# Mutating a nanobody against Cmr5

The target is Cmr5, a CRISPR type III-B/RAMP module-associated protein from Clostridium: MDNKSRIIDLNRKRAITSYINLKRFLKDCNINDNNKKRMRSCCRKLPLLIKNNGLLNTLNFIKEKDNGKNEFSYLYSWIEDWLNRIEDDHGGDIIKKLVTLDNSGYYIYTKEAIQISIWYKRHAESMIAEAM

The starting binder is a 124-residue nanobody: QVQLQESGGGLVQAGESLRLSCAASGGTDRIYQMGWFRQAPGKEREFVASIWWVTGNTYAMDFVKGRFTISRDNSKNTLYLQMNSLKPEDTAVYYCAASLNVRRSTRAEDFDYWGQGTQVTVSS

The target site includes helical residues T17, R24, S73, Y74, S77, E80, D81, W82 and R85, with loops contributing D66 and D89 through D93. Numbering is sequential along each chain and follows no antibody scheme. All structures and binding effects are computed, not measured.

## Mutant 1

Applied to this binder, W52->G and R104->I are predicted to be highly detrimental to binding. Originally, W52 in CDR2 rests against target D81, while R104 in CDR3 forms salt bridges with target E80 and D81. Glycine removes the ring and isoleucine the charge, and the mutant cannot be placed reliably.

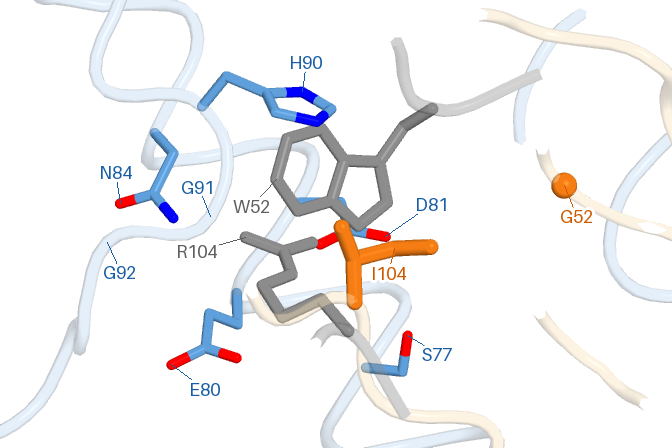
R104->I and W52->G, with old side chains gray, new ones orange, and target residues including E80 and D81 blue. Each close-up shows one of several predicted models, with close polar atoms joined by dashes; the text goes by what most predictions agree on, which may be fewer bonds.

## Mutant 2

D29->E, W52->K and T55->S send predicted binding sharply downward. In the running best, the backbone of CDR1 residue D29 hydrogen-bonds to target R24, while W52 and T55 in CDR2 lie against target D81. Lysine could in principle pair with that aspartate, yet no dependable complex emerges.

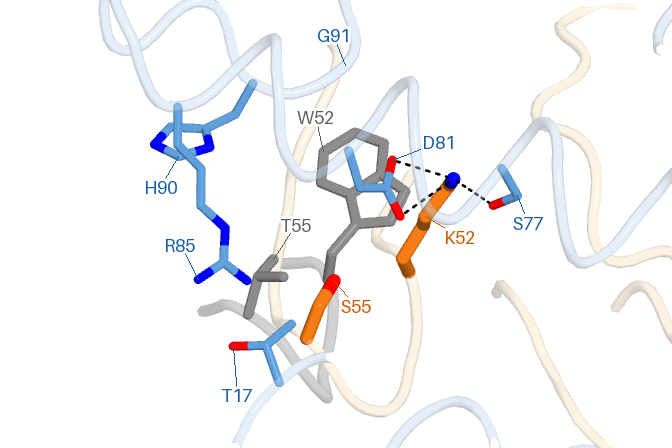
W52->K and T55->S near target T17, D81 and R85.

## Mutant 3

For T55->S with N101->S, the computed binding outlook is negative. S55 keeps the hydrogen bond to target D81 but loses the packing there, plausibly for want of threonine's methyl group. Its backbone bond to target R85 also disappears. CDR3 position 101 only grazes target G68 either way.

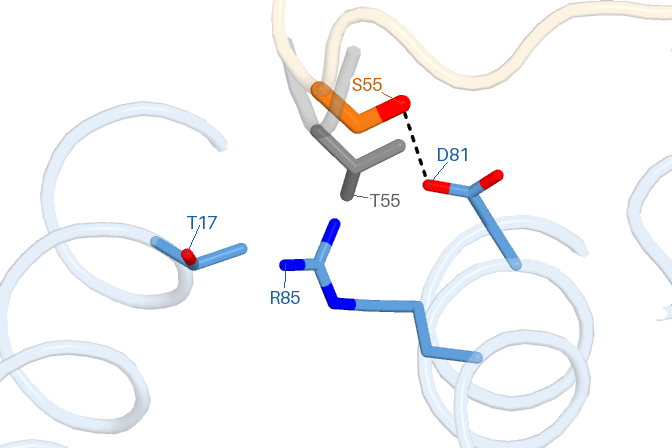
T55->S beside target T17, D81 and R85.

## Mutant 4

For the binder carrying Y32->F, V54->T and N57->L, modelled association is strongly disfavored relative to the running best. Y32 in CDR1 starts with little contact. In CDR2, V54 leans on target I20 and R24, and N57 hydrogen-bonds to target D81. Leucine's side chain cannot hydrogen-bond, which may help explain the uncertain placement.

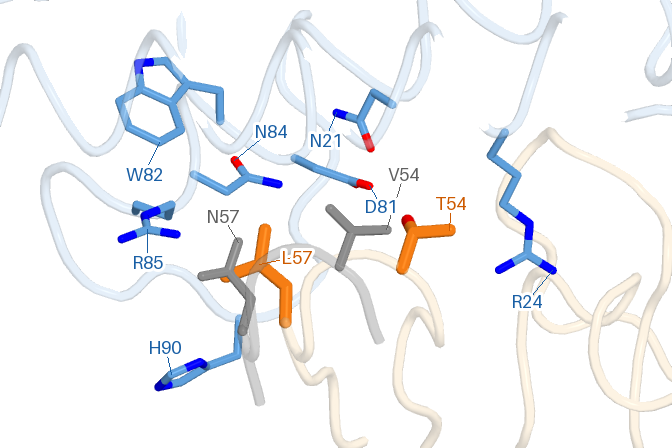
N57->L and V54->T near target R24, D81 and R85.

## Mutant 5

With I31->P, W52->R and T55->L in place, predicted binding is stronger than for the running best. R52 keeps the packing against target D81 and adds a salt bridge. L55 trades a hydrogen bond to that aspartate for broader packing across target T17, D81, W82 and R85. In CDR1, positions 29 and 31 lose backbone bonds to target R24, while R30 gains one. The charge pair and wider packing probably contribute, though neither is isolated. All three mutations carry forward.

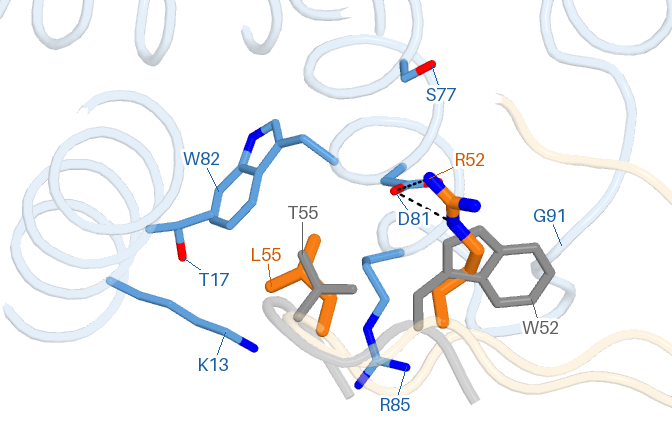
T55->L and W52->R near target T17, D81, W82 and R85.

## Mutant 6

Y32->I, L55->F and N101->H are predicted to harm binding severely. Y32 now lies against target R24 and Y74, while N101 remains peripheral. Isoleucine removes the ring at 32, and phenylalanine may be too bulky for leucine's place beside target W82, but there is no reliable complex to confirm this.

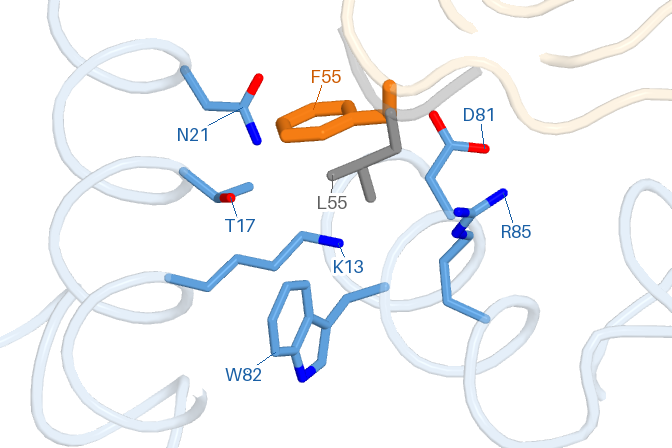
L55->F overlaid on the earlier pose, near target T17, W82 and R85.

## Mutant 7

T58->G and R104->K drive computed binding steeply downward. T58 in CDR2 only skims target H90 and G91, whereas R104 pairs with target E80 and rests on target G92. Lysine keeps the charge, so the failure to settle into a clear pose may reflect the loss of arginine's flat guanidinium group, or glycine's added flexibility.

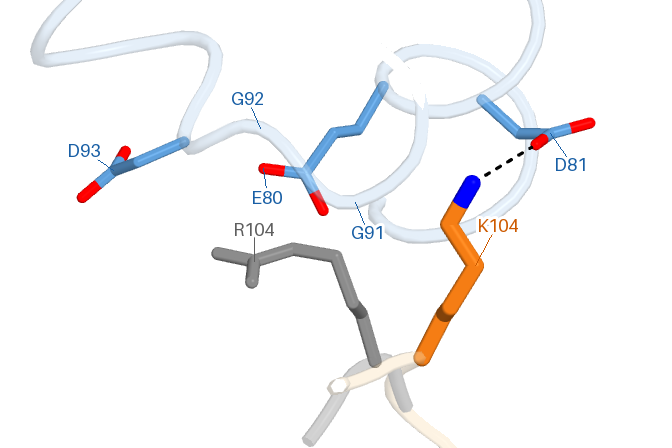
R104->K near target E80, D81 and G92.

## Mutant 8

The predicted binding outlook for V54->I with N101->S is positive. Position 54 stays in marginal contact around target I20 and N21, as does position 101 at target G68, while Y32 loses its packing against target Y74. These contacts do not explain the gain. Both mutations join the running best.

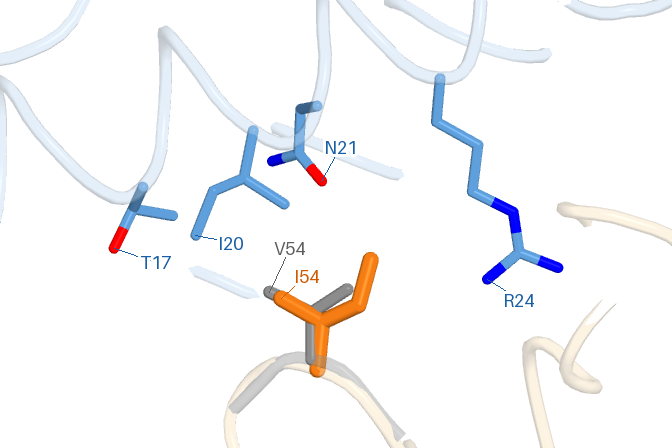
V54->I beside target I20, N21 and R24.

## Mutant 9

With P31->H, N57->T and V102->F, association is predicted to be heavily disfavored. Beforehand, P31 brushes target R24, N57 bonds to the backbone of target D81, and V102 in CDR3 sits against target S73 and Y74. No trustworthy pose results; threonine may lack the reach, or phenylalanine may crowd the helix.

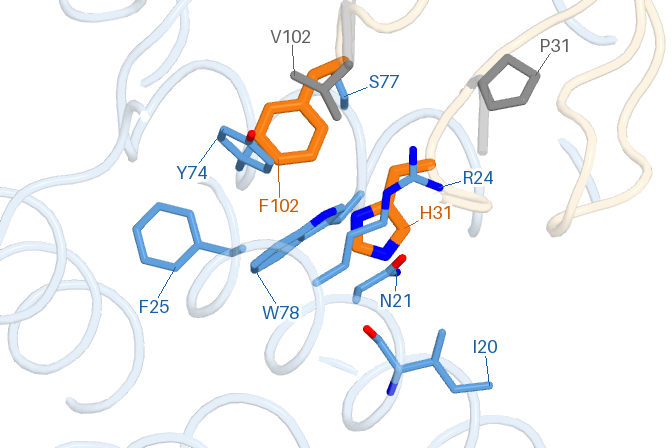
V102->F and P31->H overlaid on the earlier pose, near target R24, Y74 and S77.

## Mutant 10

With W53->L and A108->P in place, modelled binding is stronger than for the running best. Neither position, in CDR2 and CDR3 respectively, touches the target steadily before or after, but P31 gains a backbone hydrogen bond to target R24. The effect may be indirect, through loop shape. Both mutations are kept.

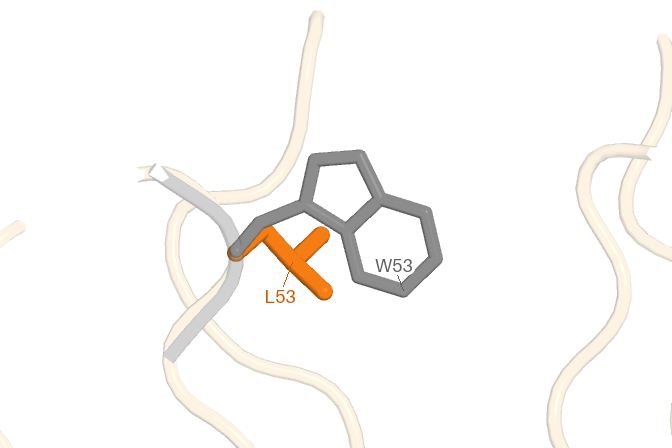
W53->L, with no target residue close enough to draw.

## Mutant 11

Applied to this binder, L55->S and R104->S are expected to be very damaging to binding. Position 55 leaves the patch around target W82 for target R24, and position 104 loses its salt bridge to target E80. The binder shifts, bringing Y32 to target D28 and N30, which suggests that the small serines cannot anchor the original arrangement.

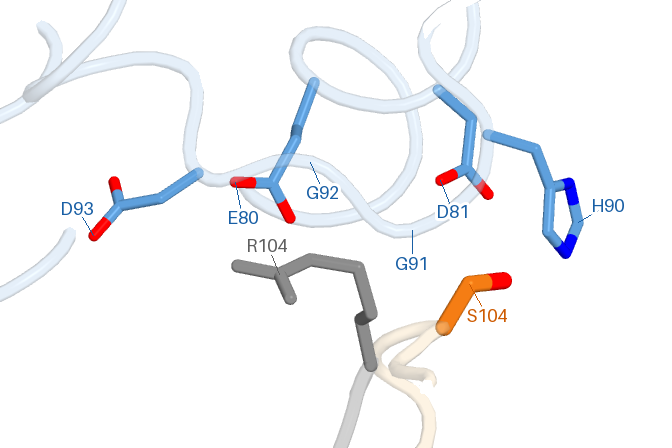
R104->S near target E80, H90 and G91.

## Mutant 12

For R52->S with R103->Q, the predicted direction of binding is sharply downward. In the running best, R52 forms a salt bridge with target D81, and R103 in CDR3 forms one with target D66. Neutral side chains can sustain neither, and the mutant finds no convincing position.

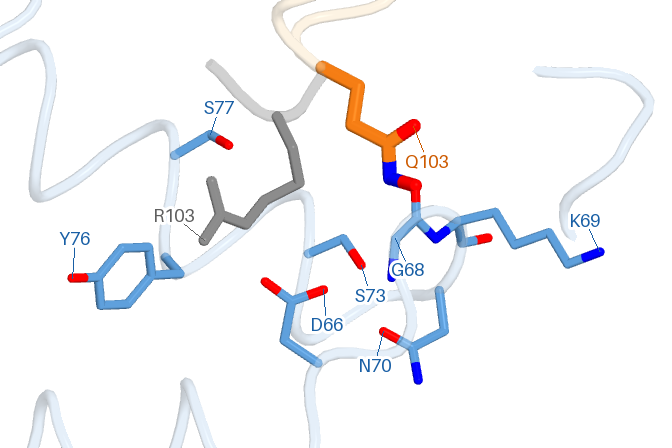
R103->Q near target D66, S73 and Y76.

## Mutant 13

Y32->D, N57->R and T58->Y have a strongly negative computed binding outlook. Aspartate removes a ring that rests on target R24, arginine replaces the compact amide bonded to the backbone of target D81, and tyrosine adds bulk near target H90. Any of these could leave the binder without a well-defined pose, as happens here.

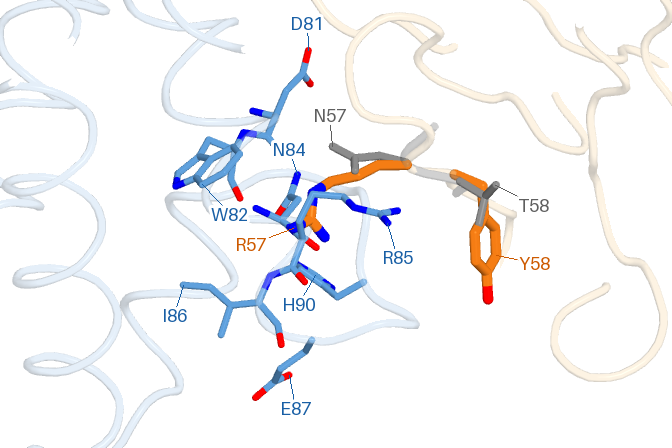
N57->R and T58->Y overlaid on the earlier pose, near target D81, R85 and H90.

## Mutant 14

For the binder carrying I54->V and L55->S, predicted association is greatly disfavored relative to the running best. Its placement is unresolved. I54 makes only glancing contact, and earlier designs accommodate valine there, so losing leucine's packing around target T17 and W82 is the likelier cause.

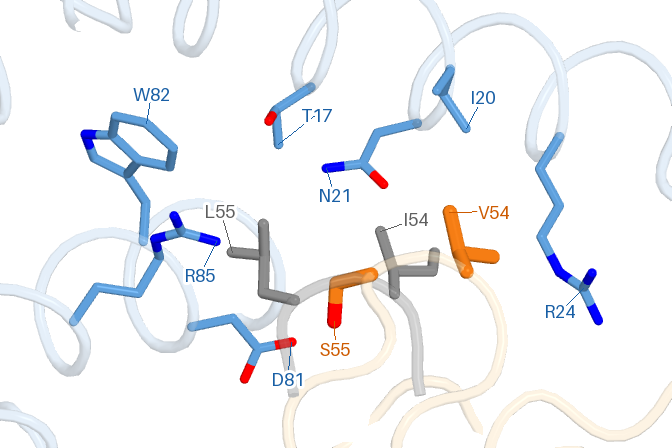
L55->S and I54->V near target T17, N21 and W82.

## Mutant 15

With L55->R and R104->S in place, computed binding is far weaker than for the running best. Serine cannot keep the salt bridge to target E80, and arginine at 55 would put a positive charge where leucine lies against target W82 and R85. Either could account for the lack of a credible complex.

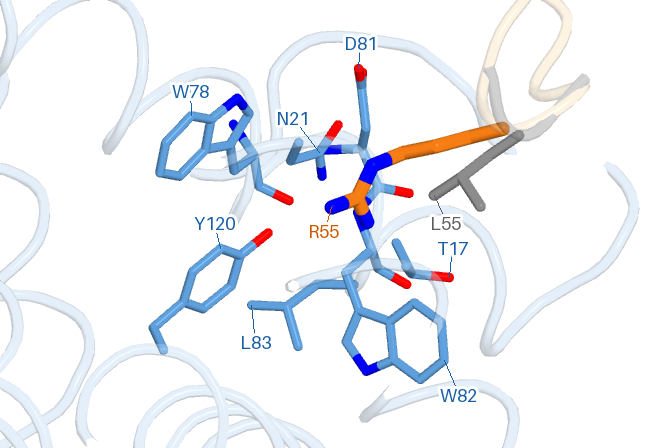
L55->R overlaid on the earlier pose, near target T17, D81 and W82.

## Mutant 16

G56->N and N57->S are predicted to be highly detrimental to binding. Position 57 loses its bond to the backbone of target D81 and its packing against target R85. The binder shifts, moving position 56 from target R85 toward target R24. Serine may be too short, or CDR2 may need glycine's backbone freedom.

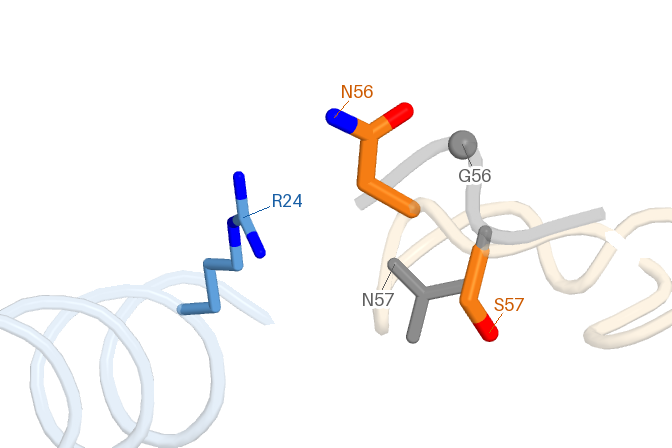
N57->S and G56->N near target R24, with the old binder overlaid on the new pose.

## Mutant 17

R52->G, G56->E and R104->Y push modelled binding far downward. The arginines paired with target D81 and E80 are gone, and glutamate adds negative charge near this acidic stretch. Poor charge matching is a plausible reason that no clear binding mode appears.

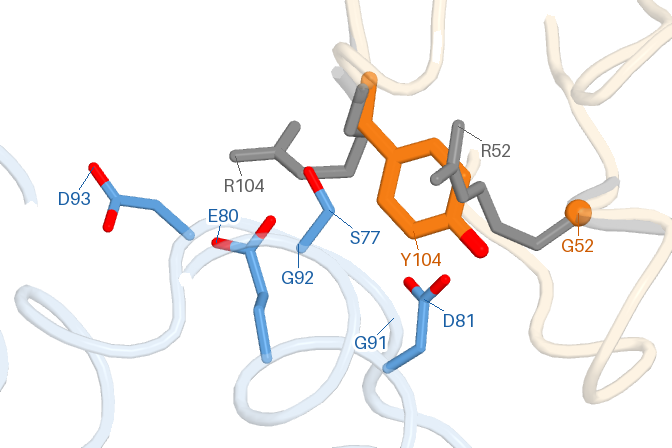
R104->Y and R52->G overlaid on the earlier pose, near target E80 and D81.

## Mutant 18

For G56->H with R104->L, the predicted binding outlook is very negative. In a shifted pose, H56 meets target R24 and L104 meets target G91. This packing apparently cannot make up for the lost salt bridge to target E80 and the lost CDR1 backbone bonds to target R24.

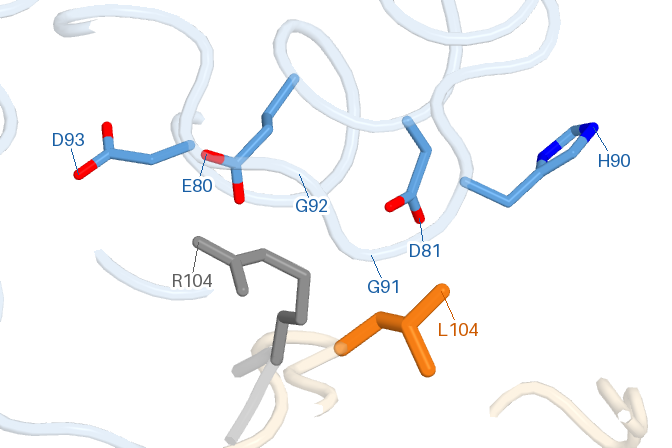
R104->L near target E80, G91 and G92.

## What the target wants

The best design overall is mutant 10: QVQLQESGGGLVQAGESLRLSCAASGGTDRPYQMGWFRQAPGKEREFVASIRLILGNTYAMDFVKGRFTISRDNSKNTLYLQMNSLKPEDTAVYYCAASLSVRRSTRPEDFDYWGQGTQVTVSS

It carries I31->P, W52->R, W53->L, V54->I, T55->L, N101->S and A108->P. Its interface is modelled with confidence, and its predicted binding is far better than the starting design's.

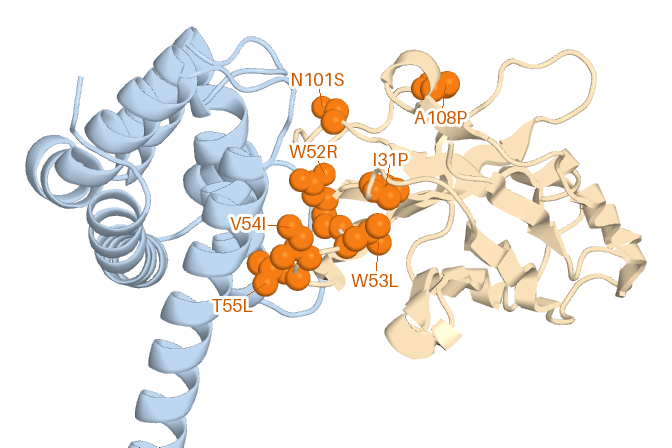
The final complex, with the target pale blue, the binder pale orange and mutated side chains as orange spheres.

The predictions favor binder arginines at 52, 103 and 104, facing target D81, D66 and E80 respectively. They also favor a medium-sized hydrophobic residue, leucine, at 55 against target T17 and W82, followed by glycine at 56 and a hydrogen-bonding asparagine at 57. Around this core, binder residues 30 and 31 offer backbone hydrogen bonds to target R24 while Y32 lies against it, compact V102 fits along target S73, Y74 and S77, and Y59 covers target G91 and G92.

The predictions argue against replacing those three arginines, even with lysine at 104, against serine, phenylalanine or arginine at 55, and against substituting N57. Because every mutant combines mutations, these preferences for individual positions remain inferences.